Student: What is the target?

Tutor: It is an interleukin-8-like chemokine domain protein from Sauria, and the binder is an antibody Fv. Nothing here was measured: structures and outcomes alike come from computational prediction.

Student: Here are the starting sequences.

Target: MDGKSVAVALFLYLVLMVGSEGKALVKTEGKGFQCLCITTHSKFIPPKAIQNVKLSQRGPRCKNVEIIATLKGGRQVCLEPTAPWVRLTVKAILAR

Antibody: VH: QVQLQQSRAELARPGASVKMSCKASGYSLTDYITQWVKQRPGQALEWIGYIDLEFDMTKNNQKFKDKATLTADKSSSTAYMQLSSLTSDDSAVYYCARFGSDIEYWGQGTTLTVSS VL: DIVLTQSPAILSVTPGDSVSLSCRASQSVDGFLHWYQQRSHESPRLLITYGKILASGIPSRFSGNGSGTDFTLNINSVETEDFGMYFCQQILDDTSTFGGGTKLEIK

Modelled complex:
């Protein structure tokens, strides 16, 4: 409950990224309404395997909350905001 | 429908190696983390490590880094754990489990007995 | 490694009693703690995820609370099938760890 909407604590980042096969991909189009994530990842990722996260709120550019994790090793993955472990993970990583 | 079927009980002598299997059915092995756990008779669960095939990540408890080697074969949907340089302390039941956020599936366990 | 200390080691109760089992971490694990039940001669069974979320198929008499270092598993009105071992597991750190367990036994 106290975690009022992950969207309130998040910042919008527009990141150009070529995604990996079969993973949550980041796309970009040349227009002002753009979501970075094509699909999202719901499988648990151990928090220590994540180097950082970038957060984007809903807004004119994207109607979705977007959470992009950078794994150790450099790979980027879009996380499913509704997965229970994701909220905890974002909180833990941002508190570092 | 989801099932983890572990290999049969093993009897081994000190100094030997054994390789246990954990066959996943009803799901893709790459979609979930597989963890391995040791339990000596009447004792607590002891975490050995995990393997994540999607991101090519493997982590072992430092206690087991020279003891246990975790691998997997995507084509047979089977995870493996090899235990080396066996001693009587390695006698235990070993579990594999599909890690989950709302439900987990555990294998039935493989009993290893190491005796001279 | 993060050490999880479970107490009490043994809890003797009569069916119908309500009990609380403790798991204390040597350092904060935030909310990254799971609870397991293990009946005699069975594989472990997930009860509670992330300190407080009831796992699929688990009766509502089980509940969990806590965050950081102090976690509690509650069983409201113990039933005969609830006797057995209970373990906590932290999944925050690279090296995950289990607690030593609490045995719930019939008095």
């Amino acid at each position: 409950m106290d975690g009022k909407s992950v969207a309130v604590a998040l910042f919008l980042y527009l990141v150009l990224m070529v995604g990996s096969e079969g993973k949550a991909l980041v796309k970009t189009e040349g227009k002002g309404f753009q979501c970075l994530c094509i699909t999202t990842h719901s499988k648990f990722i151990p928090p220590k395997a994540i180097q950082n996260v970038k957060l984007s709120q809903r807004g004119p550019r994207c109607k979705n909350v977007e959470i992009i994790a950078t794994l150790k090793g450099g790979r980027q993955v879009c996380l499913e905001p509704t997965a229970p472990w994701v909220r905890l993970t974002v909180k833990a990583i941002l508190a570092r | 429908q989801v099932q983890l079927q572990q290999s049969r009980a093993e009897l081994a002598r000190p100094g030997a190696s054994v390789k246990m299997s954990c066959k996943a059915s009803g799901y893709s092995l790459t979609d979930y983390i597989t963890q391995w756990v040791k339990q000596r008779p009447g004792q607590a669960l002891e975490w050995i490590g995990y393997i994540d095939l999607e991101f090519d990540m493997t982590k072992n408890n430092q206690k087991f880094k020279d003891k246990a080697t975790l691998t997997a074969d995507k084509s047979s949907s089977t995870a493996y754990m090899q235990l080396s340089s066996l001693t009587s302390d390695d006698s235990a039941v070993y579990y594999c489990a599909r890690f989950g956020s709302d439900i987990e599936y555990w294998g039935q366990g493989t009993t290893l007995t190491v005796s001279s | 490694d993060i050490v999880l200390t479970q107490s009490p080691a043994i809890l003797s109760v009569t069916p119908g009693d309500s009990v609380s089992l403790s798991c204390r971490a040597s350092q904060s694990v935030d909310g990254f703690l799971h609870w397991y039940q293990q009946r005699s001669h069975e594989s472990p069974r997930l009860l509670i995820t992330y300190g407080k979320i009831l796992a699929s198929g688990i009766p509502s008499r089980f509940s969990g609370n806590g965050s950081g270092t102090d976690f509690t598993l509650n069983i409201n009105s113990v039933e005969t099938e609830d006797f057995g071992m209970y373990f906590c597991q932290q999944i925050l750190d690279d090296t995950s760890t289990f607690g030593g367990g609490t045995k719930l036994e019939i008095k």

Where is the site?

Tutor: It spans the H41 to P46 loop, strand residues L71, R75 and V77, and helical patches at P47 to A49 and P84 to A92. Target residues go unprefixed, while H: and L: mark the antibody's heavy and light chains. Numbering runs sequentially along each chain.

Student: Round one tries H:D31T/L:D30Y/L:Y50D. What happens?

Tutor: H:D31 grazes K43, L:D30 grazes A92, and L:Y50 rests against F44, P84, W85 and L88. The variant scores far below the starting design, which remains the incumbent, or best so far. No reliable pose emerges, perhaps because aspartate puts charge against a hydrophobic patch.

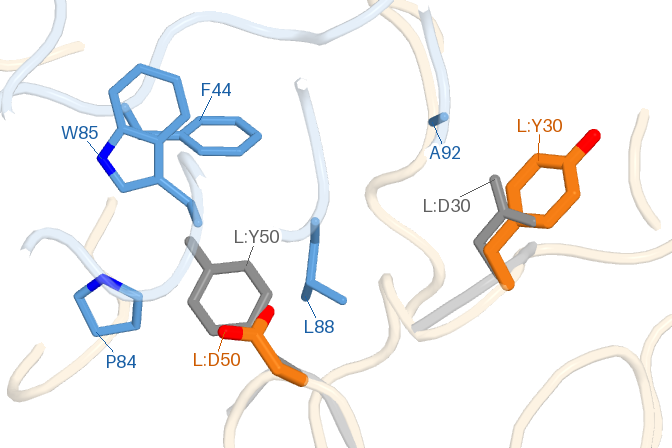
L:Y50D and L:D30Y overlaid on the incumbent's pose near F44, W85 and A92, with old side chains gray, new ones orange and target residues blue. Here and below, any dashes link polar atoms that lie close in one sampled model; only those that persist from model to model count as bonds in the text.

Student: What about L:F32M/L:I91S/L:L92N?

Tutor: L:F32 contacts F44, P47, L88 and T89, while L:I91 meets F44 and L:L92 meets P47. Predicted affinity falls sharply, and the binding mode becomes uncertain. Losing a ring and adding polar groups probably weakens this nonpolar cluster.

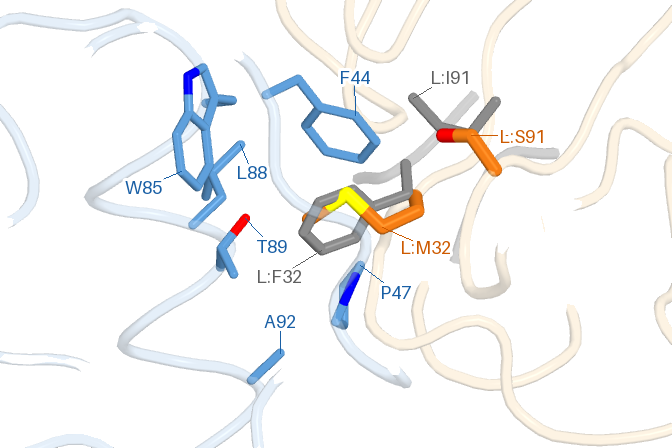
L:F32M and L:I91S with F44, P47, L88 and T89.

Student: And H:E54G/H:F99G?

Tutor: H:E54 forms a salt bridge with K43 and a backbone hydrogen bond to R75, and H:F99 leans on F44. The pair is predicted to destabilize the complex severely, leaving no trustworthy pose. Glycine supplies neither charge nor bulk, and either loss could matter.

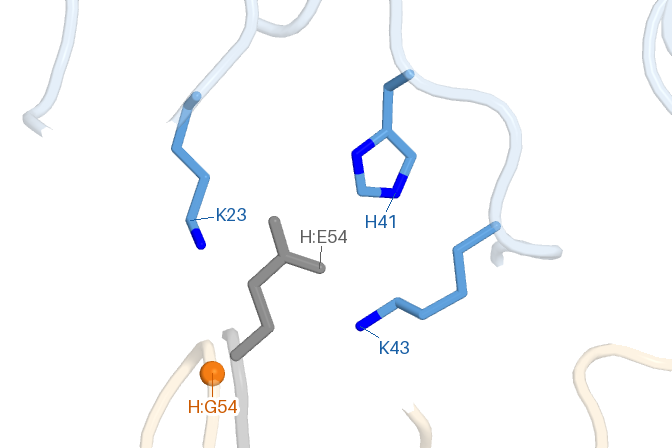
H:E54G overlaid on the incumbent's pose near H41 and K43.

Student: How does L:F32I/L:Y50N fare?

Tutor: Both original rings touch F44 and L88. This is expected to be a much weaker binder, and its placement is unclear. Smaller side chains presumably cannot cover the same surface.

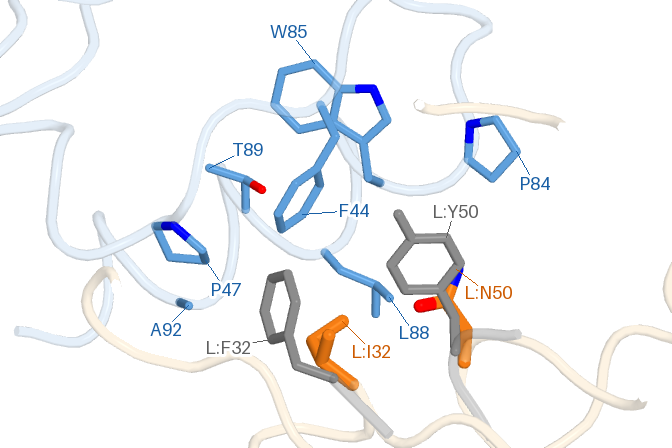
L:F32I and L:Y50N overlaid on the incumbent's pose around F44, W85 and L88.

Student: Round five is L:I53V/L:D93R/L:D94S.

Tutor: L:I53 touches P84, and L:D94 lies against K48, which L:D93 only brushes. It scores far below the incumbent, without a dependable pose. Removing acids and adding arginine beside a lysine may be electrostatically unfavorable.

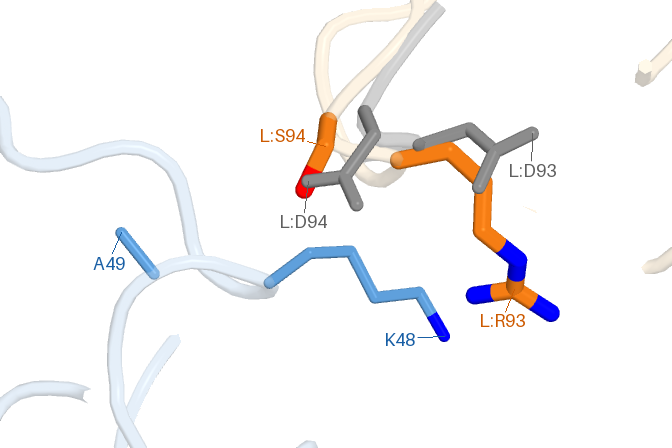
L:D94S and L:D93R overlaid on the incumbent's pose beside K48 and A49.

Student: What does H:Y50F/H:F99M/L:D93R do?

Tutor: H:Y50 sits against P46, H:F99 against F44, and L:D93 at the edge of K48. Predicted affinity falls steeply. With the pose unresolved, I cannot separate the lost hydroxyl, the lost ring and the reversed charge.

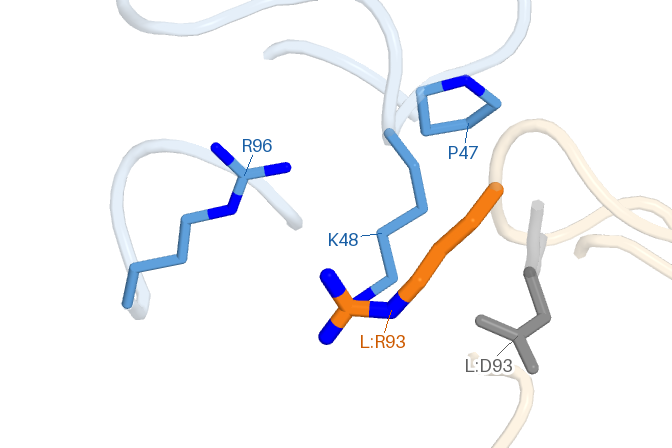
L:D93R overlaid on the incumbent's pose near P47, K48 and R96.

Student: And H:E54I/H:S101E/L:F32L?

Tutor: H:E54 pairs with K43, H:S101 skims F44 and W85, and L:F32 lies between F44, P47 and the L88 helix. The combination is predicted to destabilize the complex greatly, and no clear arrangement appears. Leucine keeps hydrophobicity but may lack the shape, and the salt bridge cannot survive isoleucine.

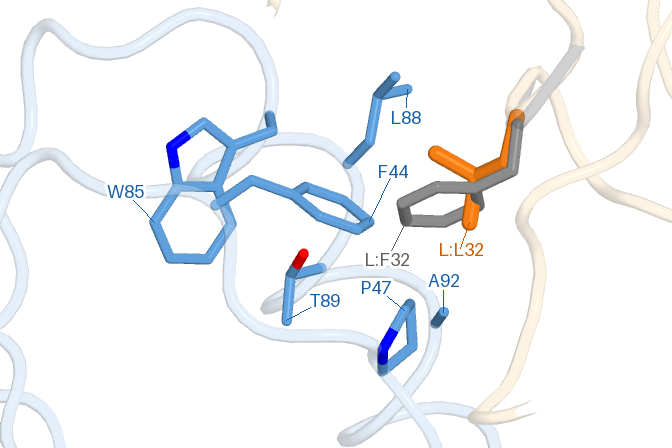
L:F32L overlaid on the incumbent's pose among F44, P47 and L88.

Student: What comes of H:T30L/L:Y50D/L:D93N?

Tutor: H:T30 and L:D93 lightly touch K43 and K48 respectively, while L:Y50 covers the W85 patch. The result scores far below the incumbent, with no settled pose. L:Y50D is shared with round one, making it a suspect, though it is not isolated.

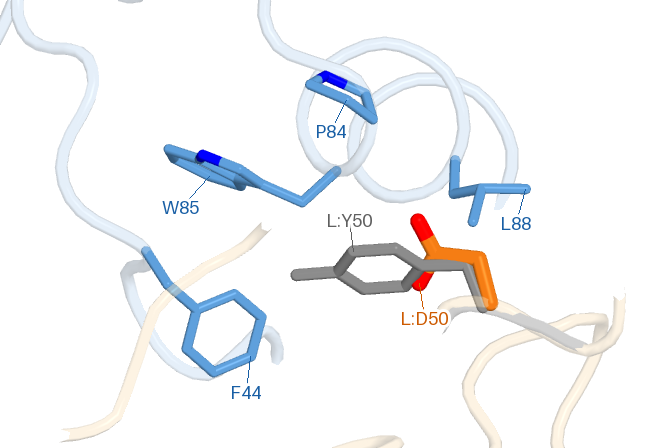
L:Y50D overlaid on the incumbent's pose against F44, P84, W85 and L88.

Student: Round nine tries H:E54V/L:D94S.

Tutor: These acids meet K43 and K48 respectively. A much weaker binder is expected, and its orientation is uncertain. Charge complementarity with the lysines may be what goes missing.

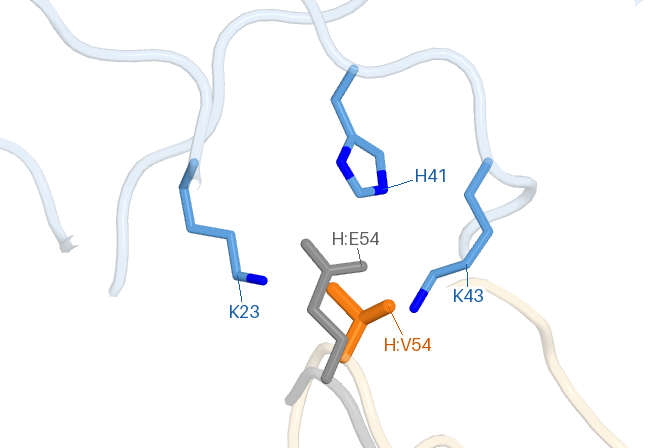
H:E54V overlaid on the incumbent's pose near H41 and K43.

Student: How about H:F99T/L:Y50N?

Tutor: Both rings contact F44, one from each chain. Predicted affinity falls a long way, and no credible pose remains. Small polar residues would likely leave F44 poorly covered.

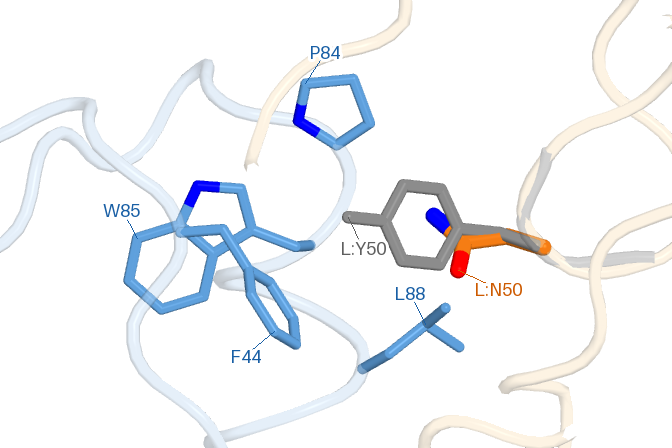
L:Y50N overlaid on the incumbent's pose by F44, P84, W85 and L88.

Student: And H:Y50R/H:F99W/L:I53V?

Tutor: The originals touch P46, F44 and P84, in that order. This scores below the incumbent. H:R50 still meets P46 and H:M57 gains I45, but H:W99 leaves F44 and only grazes P46, while L:V53 loses steady contact. A bigger ring apparently does not guarantee a better fit.

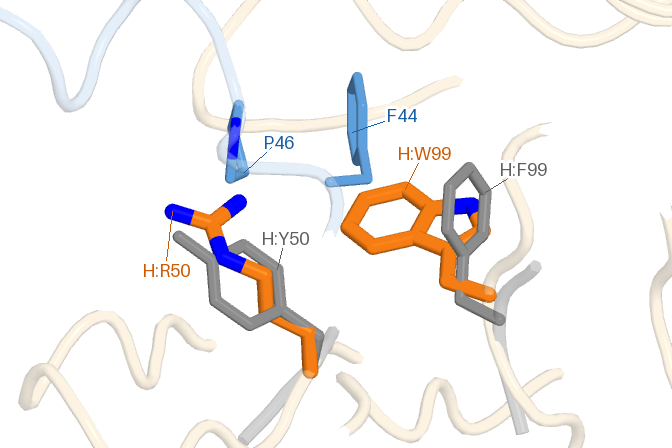
H:Y50R and H:F99W with F44 and P46.

Student: What happens with H:S28N/H:D52Y/L:I91V?

Tutor: H:S28 has no steady contact, H:D52 forms a salt bridge with K43, and L:I91 touches F44. Predicted affinity rises, and this becomes the incumbent, carrying all three mutations forward. H:Y52 hydrogen-bonds to the F44 backbone and rests on P46, L:V91 keeps F44, and H:N28 stays clear. H:Y32 now meets K43, although both H:52 and H:E54 lose their salt bridges to it. The tyrosine's fit along the loop may outweigh those losses, but its share is not isolated.

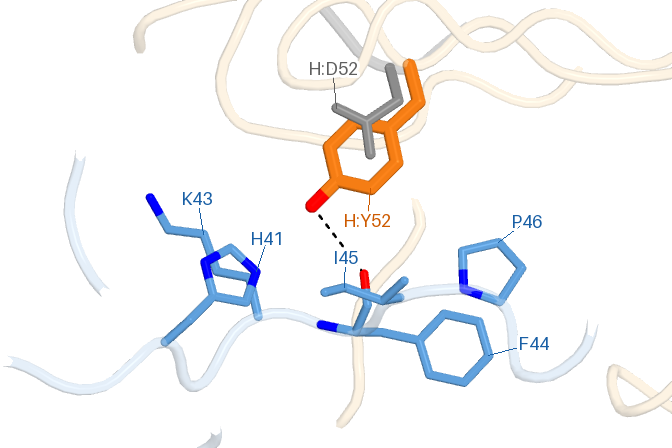
H:D52Y beside the loop from H41 to P46.

Student: From that design, what does H:D31S/L:L92V do?

Tutor: H:D31 now lies against K43 and forms a salt bridge with it, and L:L92 touches P47. The variant is predicted to destabilize the complex badly, with no firm pose. Serine cannot keep the charge pair, and valine may fall short of P47.

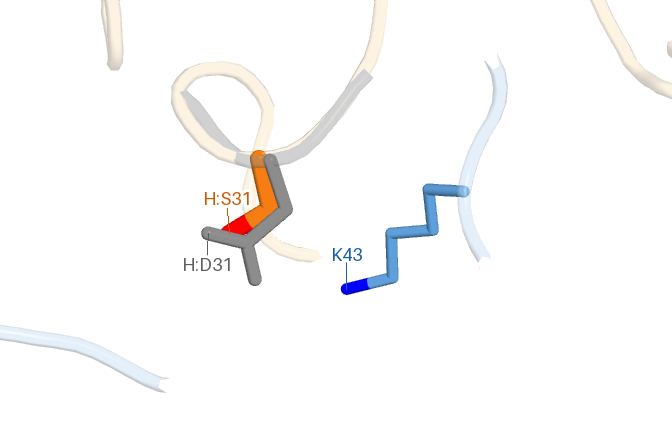
H:D31S overlaid on the incumbent's pose beside K43.

Student: And H:Y32F/H:F55L/L:D94E?

Tutor: H:Y32 meets K43, L:D94 meets K48, and H:F55 nestles among H41, I45, L71, R75 and V77. It scores far below the incumbent. H:F32 keeps K43, L:E94 keeps K48 and adds A49 and a K72 salt bridge, and L:L92 gains contact and a backbone hydrogen bond with K48. But H:L55 retains only I45, H:I33 and H:Y52 lose P46, and H:M57 loses A49. The gains seem unable to offset the loosened heavy chain.

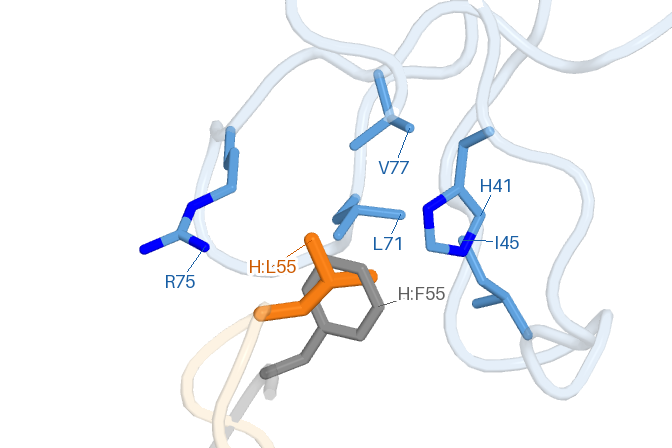
H:F55L with H41, I45, L71, R75 and V77.

Student: Round fifteen is H:F55L/L:D93G.

Tutor: H:F55 fills that same pocket, and L:D93 just reaches K48. This is expected to be a far weaker binder, and it cannot be placed reliably. Both variants with H:F55L suffer, suggesting leucine underfills the pocket.

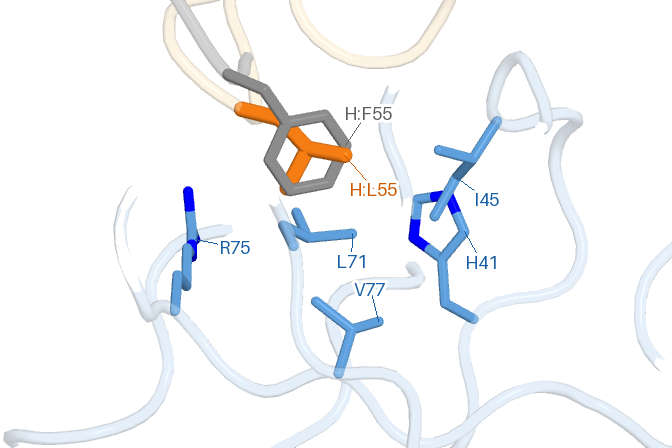
H:F55L and the pocket of H41, I45, L71, R75 and V77.

Student: What about H:Y52F/L:F32E?

Tutor: H:Y52 bonds to the F44 backbone and touches P46, while L:F32 contacts F44, P47, L88 and T89. Predicted affinity falls heavily, and the pose is indeterminate. Phenylalanine lacks the hydroxyl, and glutamate brings charge to a largely nonpolar surface, so either could be responsible.

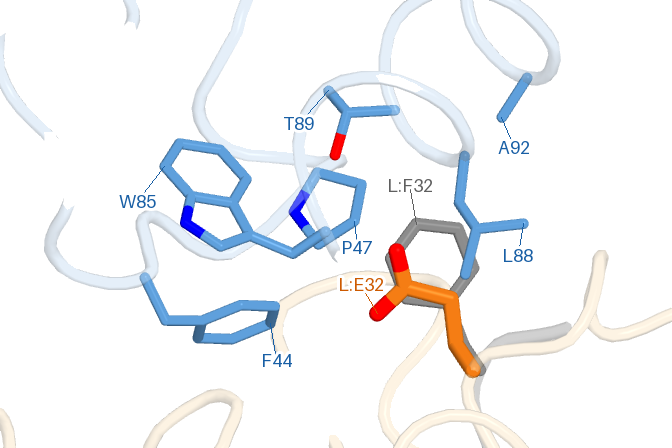
L:F32E overlaid on the incumbent's pose among F44, P47 and L88.

Student: And L:D30Y/L:F32W/L:D94Q?

Tutor: L:D30 brushes A92, L:F32 sits against F44 and its neighbors, and L:D94 touches K48. The set scores far below the incumbent, lacking a convincing pose. L:32 may need phenylalanine's particular shape, though every replacement comes with other mutations.

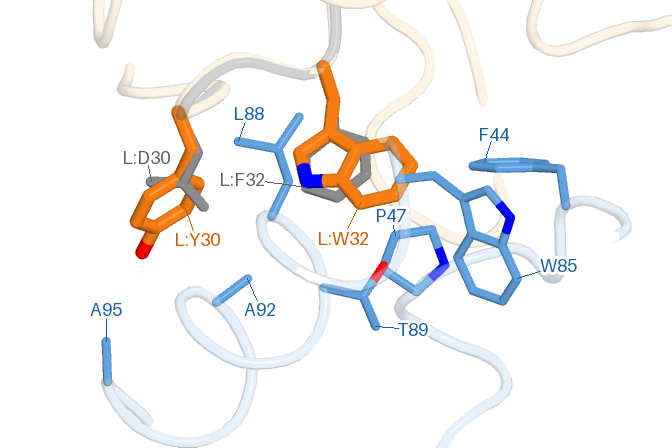
L:F32W and L:D30Y overlaid on the incumbent's pose near F44, L88 and A92.

Student: How does H:T30A/H:S101D fare?

Tutor: H:T30 has no steady contact in the incumbent, and H:S101 skims F44 and W85. The pair is predicted to stabilize the complex, and both are kept. H:A30 stays off the target, and H:D101 only grazes S42 and W85, so these contacts do not explain the gain.

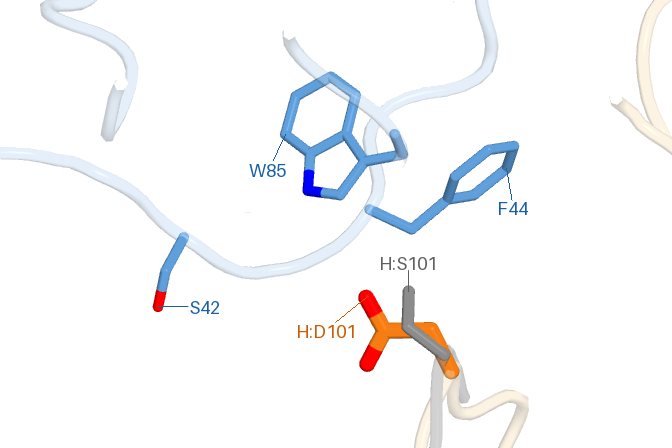
H:S101D near S42, F44 and W85.

Student: Which design is best overall?

Tutor: That one, which carries H:S28N/H:T30A/H:D52Y/H:S101D/L:I91V and scores far above the start. In its confidently modelled interface, H:Y52 hydrogen-bonds to H41, and H:E54 has a salt bridge and a backbone hydrogen bond with R75.

Final sequences: VH: QVQLQQSRAELARPGASVKMSCKASGYNLADYITQWVKQRPGQALEWIGYIYLEFDMTKNNQKFKDKATLTADKSSSTAYMQLSSLTSDDSAVYYCARFGDDIEYWGQGTTLTVSS VL: DIVLTQSPAILSVTPGDSVSLSCRASQSVDGFLHWYQQRSHESPRLLITYGKILASGIPSRFSGNGSGTDFTLNINSVETEDFGMYFCQQVLDDTSTFGGGTKLEIK

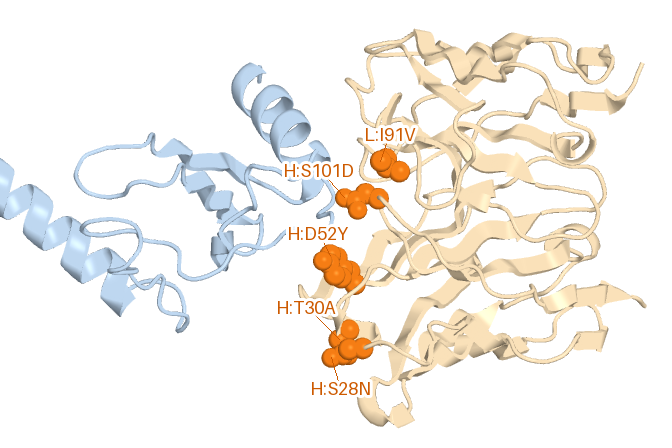
The whole final complex, with the target pale blue, the binder pale orange and side chains that differ from the start as orange spheres.

Student: So what does this target want from a binder?

Tutor: The predictions favor a hydrophobic enclosure around F44, made by H:I33, H:F99, L:F32, L:Y50 and L:V91. They favor phenylalanine at L:32 and tyrosine at L:50, which also cover the L88 helix, and phenylalanine at H:55 for the pocket by I45 and V77. Tyrosines at H:50 and H:52 suit the H41 to P46 loop, while L:L92 and L:I53 supply nonpolar contact with P47 and P84. Acids at H:31, H:54, L:93 and L:94 appear to suit the basic rim of K43, R75 and K48, although H:52 can give up its charge.

They disfavor shrinking, enlarging or charging the central rings, and stripping those rim acids. Since every round combines mutations, each preference for a single position remains an inference.